User: The target is a bacterial LysR family transcriptional regulator.

Target sequence: MDNGDGHWENGVADLTDLNAFLQVARSQGFRQAARESGISSSALSDAVKRLEDQLGVRLFNRTTRSVLMTDAGRLLLERTAPAFAEVASALNEVKSSRGRTSG

Starting nanobody, numbered sequentially: QVQLQESGGGLVQAGGSLRLSCATSTHIFSFDYMAWFRQAPGKEREFVAVLATWEGSTDYANSVKNRFTISRDNAKNTVYLQMNSLKPEDTAVYYCAAVSGADKPYDPEEYDNWGQGTQVTVSS

Folding the sequences together gives this model.
């Protein structure tokens, strides 16, 4: 396995930071994402900035007029949201099995 | 706790200039936006100028465009409002504000860090 140069630690963004990006993207804004998630808008903004730094691209264009998703942000959303949905579904299935008779 | 402290207000004759300062207790890049708002007696707080801290762009209310300039000194954690060609209509309490994770940076409801304000009075 050739992990000397671009292995998981170096090439993989923090999943917490990716989740913050997805929450902001789905809620169409930092303030709404904060209300829905219970994570402060400051923490969401910091997480998205860390993700942007790791990827070397902007995911949102935070101008004085608006906060709009970039083409890179749209690509990331399109490619990762289904995967996160599958992970969330799997976690919920495990969590729901706690109170059910094994079938 | 973030603290914002305005200074530089005062009395000036119409046509004159003032520079307001807003010192922050934290690094300017801790915020996505820093802005100036003002409130005249009996009126609602209104947008004056905004700086997008990471992108570096600025925008202004139409009433102050070409007369006011927002700027910053990152080493001093300070944002400025240079006010030129002042008019009696510019008389107000001026507030510095800051926020992270805002979506509508013109909207005072989006800001959760505010200074106590500094009075600017422009006499005719």
């Amino acid at each position: 396995m050739d992990n000397g140069d671009g292995h998981w630690e170096n090439g993989v963004a923090d999943l917490t930071d990716l989740n913050a990006f997805l929450q902001v993207a789905r809620s169409q804004g930092f303030r709404q994402a904060a209300r829905e998630s219970g994570i402060s808008s400051s923490a969401l903004s910091d997480a998205v900035k860390r993700l942007e730094d790791q990827l070397g691209v902007r995911l949102f264009n935070r101008t004085t007029r608006s906060v709009l998703m970039t083409d890179a942000g749209r690509l990331l959303l399109e490619r990762t949201a289904p995967a996160f949905a599958e992970v969330a579904s799997a976690l919920n299935e495990v969590k729901s099995s706690r109170g059910r008779t094994s079938g | 706790q973030v603290q914002l402290q305005e200074s530089g207000g005062g009395l000036v004759q119409a046509g004159g200039s003032l520079r307001l300062s807003c010192a922050t207790s934290t690094h300017i890049f801790s915020f996505d936006y820093m802005a100036w708002f003002r409130q005249a007696p009996g009126k609602e707080r209104e947008f004056v100028a905004v700086l997008a801290t990471w992108e570096g762009s600025t925008d202004y209310a139409n009433s102050v465009k070409n007369r006011f300039t927002i700027s910053r000194d990152n080493a001093k954690n300070t944002v400025y409002l240079q006010m030129n060609s002042l008019k009696p209509e510019d008389t107000a309490v001026y507030y510095c504000a800051a926020v992270s994770g805002a979506d509508k940076p013109y909207d005072p409801e989006e800001y959760d860090n505010w200074g106590q304000g500094t009075q600017v009075t422009v006499s005719s």

Model: All structures and binding effects here are computed predictions, not measurements.

User: Give me a call on G101L with A102L: keep, cut, or indifferent?

Model: Cut; predicted binding worsens sharply. These small CDR3 residues graze target F30, with G101 also near R31, S41 and S45, and A102 near V67. The mutant has no reliable pose. Leucines may crowd the loop, though neither can be blamed individually.

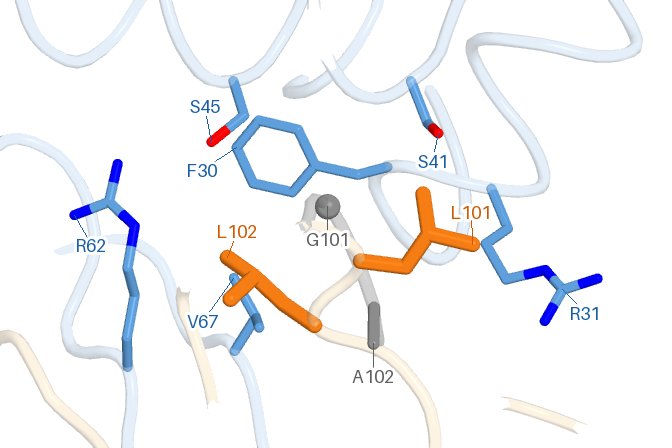
G101L and A102L near target F30, S41 and V67, with old side chains gray, new ones orange and target residues blue. Each close-up shows one of several predicted models, with close polar atoms joined by dashes; the text goes by what most predictions agree on, which may be fewer bonds.

User: Any binding benefit from D103L?

Model: None. It's a large predicted liability. In CDR3, D103 rests against target G29 and F30 and hydrogen-bonds to the backbone of F30 and R31. Leucine's side chain cannot make such bonds, which may explain why no dependable pose emerges.

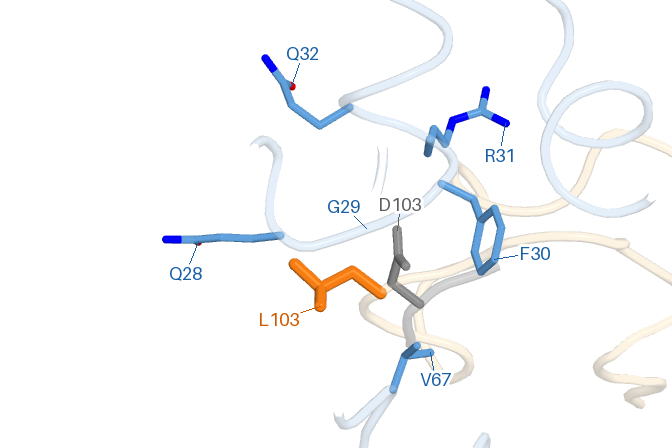
D103L beside target G29, F30 and R31.

User: Does Y33E sacrifice binding strength?

Model: Yes, much predicted strength is sacrificed. Y33, in CDR1, lies against target R62 and T63 and hydrogen-bonds to T63's backbone. Glutamate leaves the pose uncertain, suggesting that a charge complementary to R62 cannot replace the ring and hydroxyl.

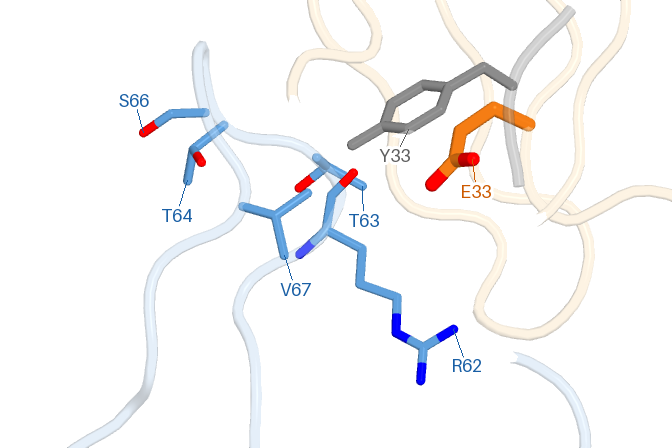
Y33E beside target R62 and T63.

User: If we introduced E110A, should we expect the binder to improve?

Model: No, expect a decline. E110, in CDR3, touches target R31. Alanine removes both reach and negative charge, a plausible reason the complex no longer models confidently.

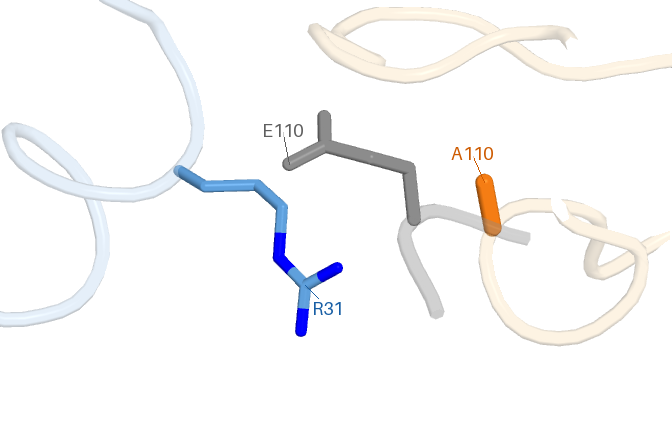
E110A beside target R31.

User: Your call on S30D: keep, cut, or indifferent?

Model: Keep; predicted binding improves, making this the baseline. S30, in CDR1, has no consistent target contact, while aspartate just brushes target K49. Attraction between opposite charges may help, although no salt bridge appears.

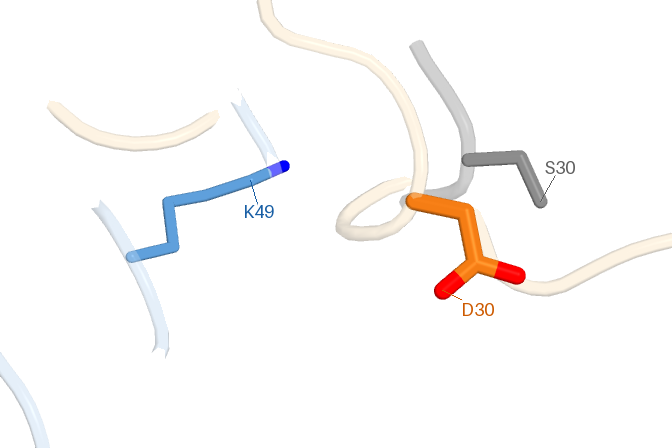
S30D beside target K49.

User: Any benefit from Y33I?

Model: None; predicted binding falls steeply, with no trustworthy pose. Isoleucine is hydrophobic but probably cannot reproduce tyrosine's flat contact with target R62 and T63, and it has no hydroxyl to offer the T63 backbone.

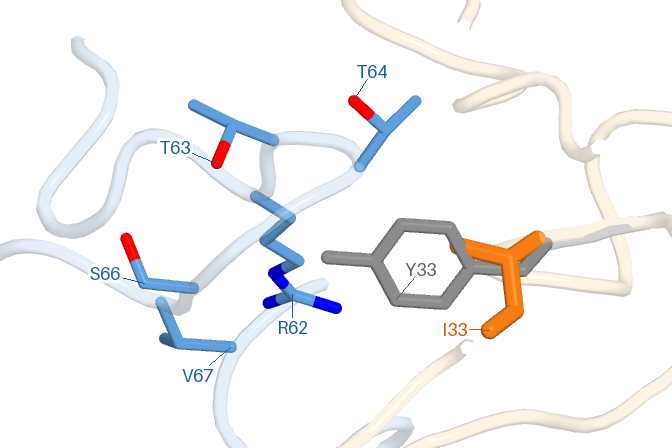
Y33I beside target R62 and T63.

User: Does D103Y sacrifice strength?

Model: Yes, heavily in the prediction, and the pose becomes uncertain. A bulky, neutral ring seems a poor substitute for the carboxylate at the backbone of target F30 and R31.

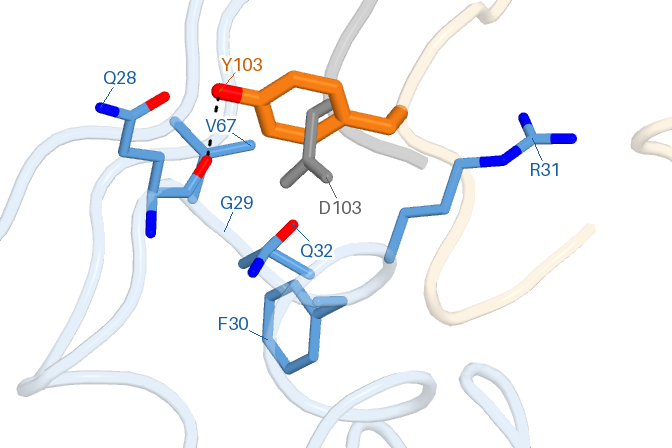
D103Y beside target F30 and R31.

User: Should we expect improvement from D103L, now with D30 present?

Model: No, expect a large decline again, with no reliable pose. D30 apparently cannot compensate for losing the hydrogen bonds to target F30 and R31.

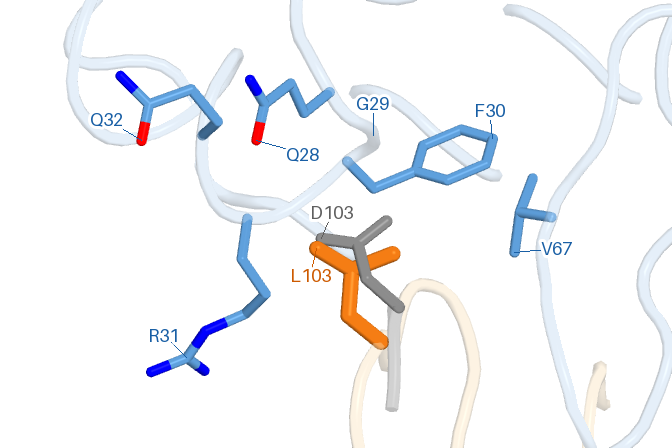
D103L beside target G29, F30 and R31.

User: Keep, cut, or indifferent on Y33R with S100R?

Model: Cut; predicted binding is far worse, and the binder has no clear placement. In the baseline, Y33 meets target R62 and T63, and CDR3's S100 meets target S42. Repulsion from R62 or crowding at S42 could contribute, but this trial cannot separate them.

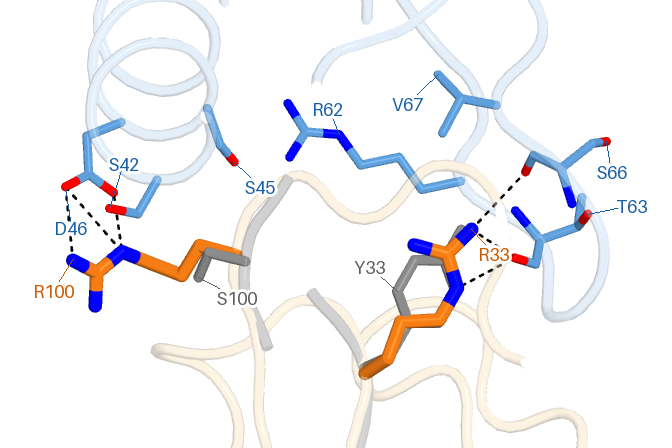
Y33R and S100R near target S42, R62 and T63.

User: Any binding benefit from W54R with A102S?

Model: Yes, a predicted benefit, and both join the baseline. In CDR2, W54 leans on target K49 and R58. Arginine retains the K49 contact, forms salt bridges with target E52 and D53, and hydrogen-bonds to R58 through its own backbone. S102 still grazes target V67 but leaves F30. Elsewhere, binder S57 gains a hydrogen bond to target T64's backbone, while Y33 loses contact with target R62. The salt bridges are a plausible cause, though neither mutation is tested alone.

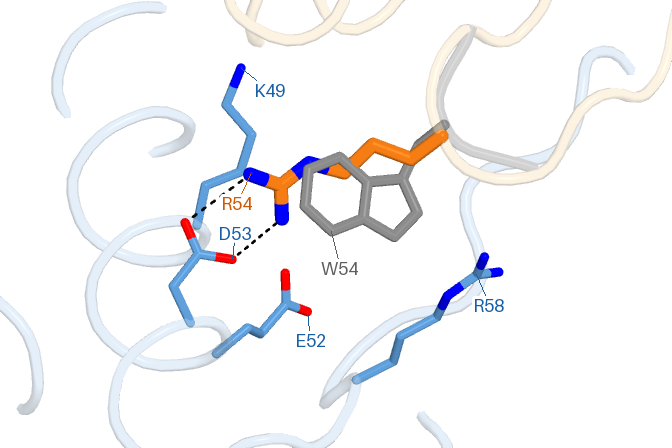
W54R among target K49, E52, D53 and R58.

User: Does D103N sacrifice binding strength?

Model: Yes, the predicted loss is large. Asparagine keeps the contact with target G29 and the hydrogen bond to F30's backbone, but loses the F30 packing and the bond to R31. Since its shape resembles aspartate's, the charge probably matters: F30 and R31 lie at the start of a helix, where exposed backbone NH groups welcome a carboxylate.

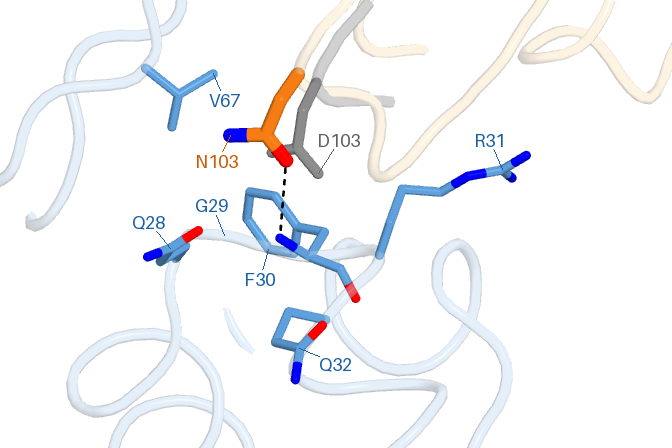
D103N beside target G29, F30 and R31.

User: If we introduced D103R, should we expect improvement?

Model: No, expect a steep decline, without a dependable pose. Arginine brings a positive hydrogen-bond donor to a site that seems to need an acceptor, and target R31 may repel it too.

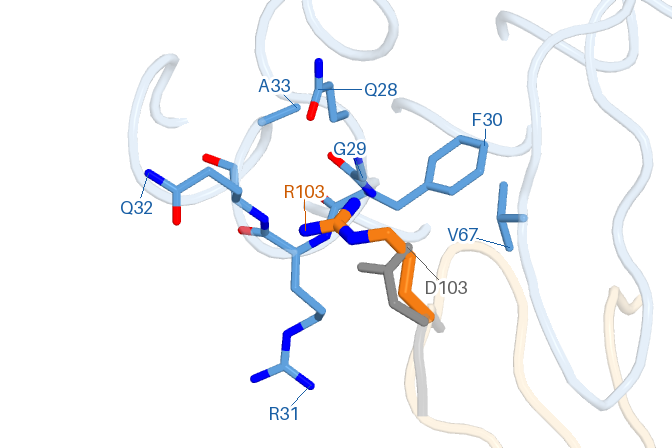
D103R laid onto the earlier design's pose, beside target F30 and R31.

User: Give me a call on S57N with E110D.

Model: Indifferent; predicted binding is about flat, so the baseline stays. In CDR2, N57 trades serine's hydrogen bond to target T64's backbone for contact with T63. D110 preserves the salt bridge that E110 makes with target R31, suggesting either acid serves. Binder R54 and E55 also gain contacts with target R58, and E55 with N61, for no net benefit.

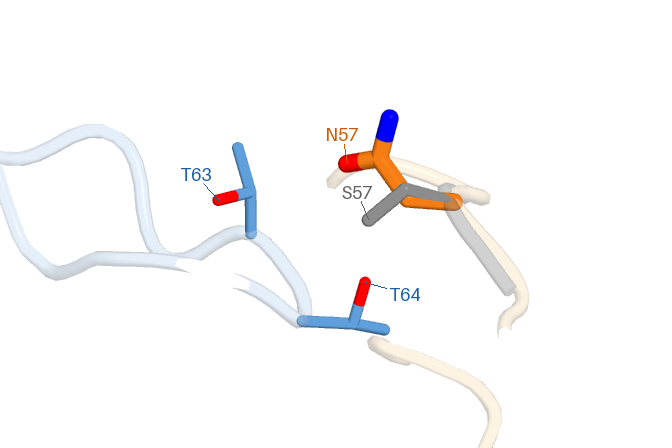
S57N beside target T63 and T64.

User: Any benefit from L51M with T58I?

Model: No predicted benefit, no harm, and neither is carried forward. Both original CDR2 residues only skim target T64. I58 still does, while M51 has no consistent target contact, so these positions seem peripheral.

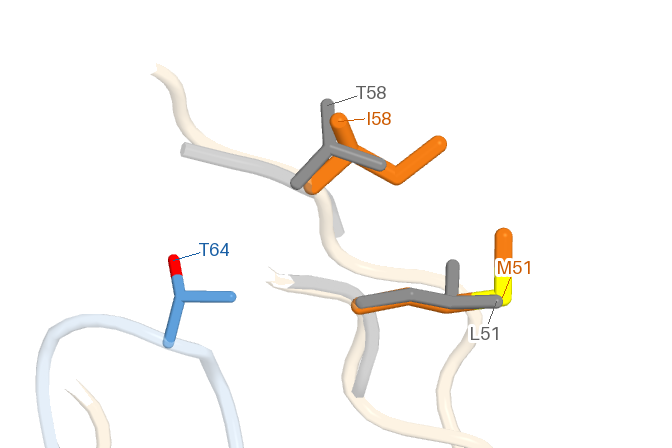
L51M and T58I near target T64.

User: Does Y33D with D59Q sacrifice strength?

Model: Yes, a great deal of predicted strength. D33 loses tyrosine's packing and hydrogen bond at target T63, only brushing T64. In CDR2, Q59 gives up the salt bridge to target R65 and just grazes it and T64. Binder Y106 also loses its hydrogen bond to T64's backbone, although D103 gains contact with target R31. Either mutation could be responsible.

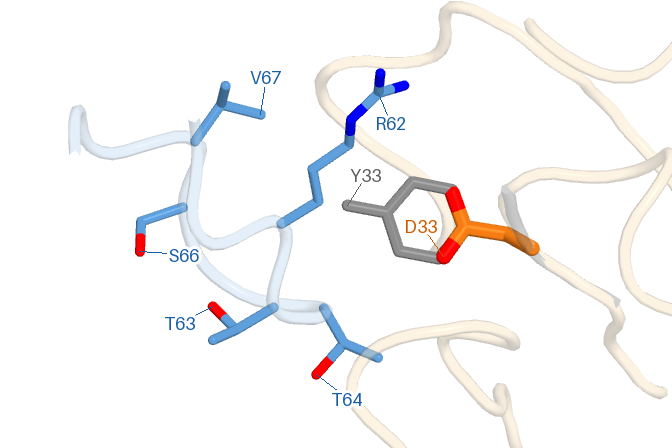
Y33D beside target R62, T63 and T64.

User: If we introduced D103E with Y106K, should we expect the binder to improve?

Model: Yes, improvement is expected, and both enter the baseline. E103 keeps aspartate's contacts with target G29 and F30 and its hydrogen bonds to the F30 and R31 backbone, and also reaches V67. In CDR3, K106 loses tyrosine's hydrogen bond to target T64's backbone and now only skims that residue. Binder Y33 regains target R62, while R54 loses its E52 salt bridge and sits near the like charge of K49. A longer acid at 103 plausibly helps, but its effect isn't isolated.

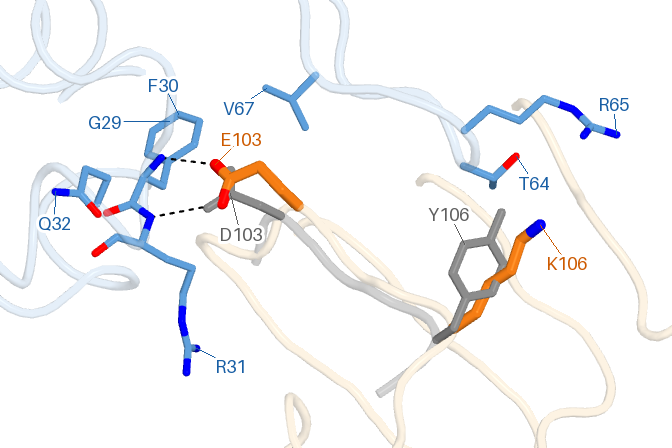
D103E and Y106K near target F30, R31, T64 and V67.

User: Which design is best overall?

Model: The one carrying S30D, W54R, A102S, D103E and Y106K. Its predicted binding is far better than the starting design's, with a confidently modelled interface.

Final sequence: QVQLQESGGGLVQAGGSLRLSCATSTHIFDFDYMAWFRQAPGKEREFVAVLATREGSTDYANSVKNRFTISRDNAKNTVYLQMNSLKPEDTAVYYCAAVSGSEKPKDPEEYDNWGQGTQVTVSS

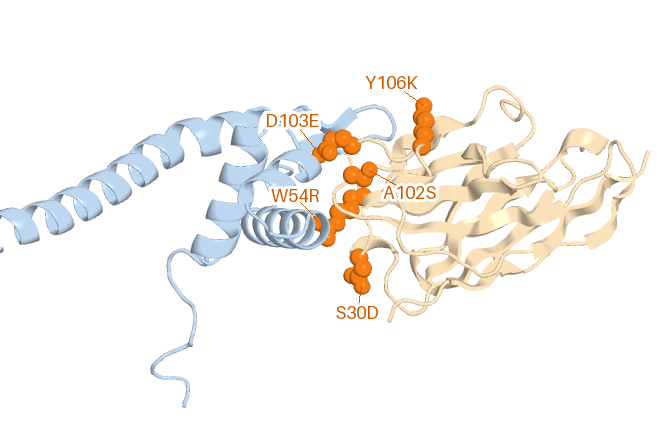
The final complex, with the target pale blue, the binder pale orange and side chains that differ from the start as orange spheres.

User: What does this target want from a binder?

Model: The predictions favor acidic side chains in several places. Binder position 103 needs aspartate or glutamate against the backbone of target F30 and R31, and 110 prefers an acid facing R31. Binder D32 bridges to target K49 and R62, and D59 to R65, though D32 is never varied and D59 never alone. Aspartate at 30 helps near K49.

They also favor keeping tyrosine at 33 against target R62 and T63, where every replacement tried fares far worse. Arginine at 54, bridging to target D53, and small residues at 100 to 102 belong to the best design, though that evidence comes from paired mutations.

Avoid neutral or positive residues at 103, alanine at 110, losing Y33, and added bulk across 100 to 102.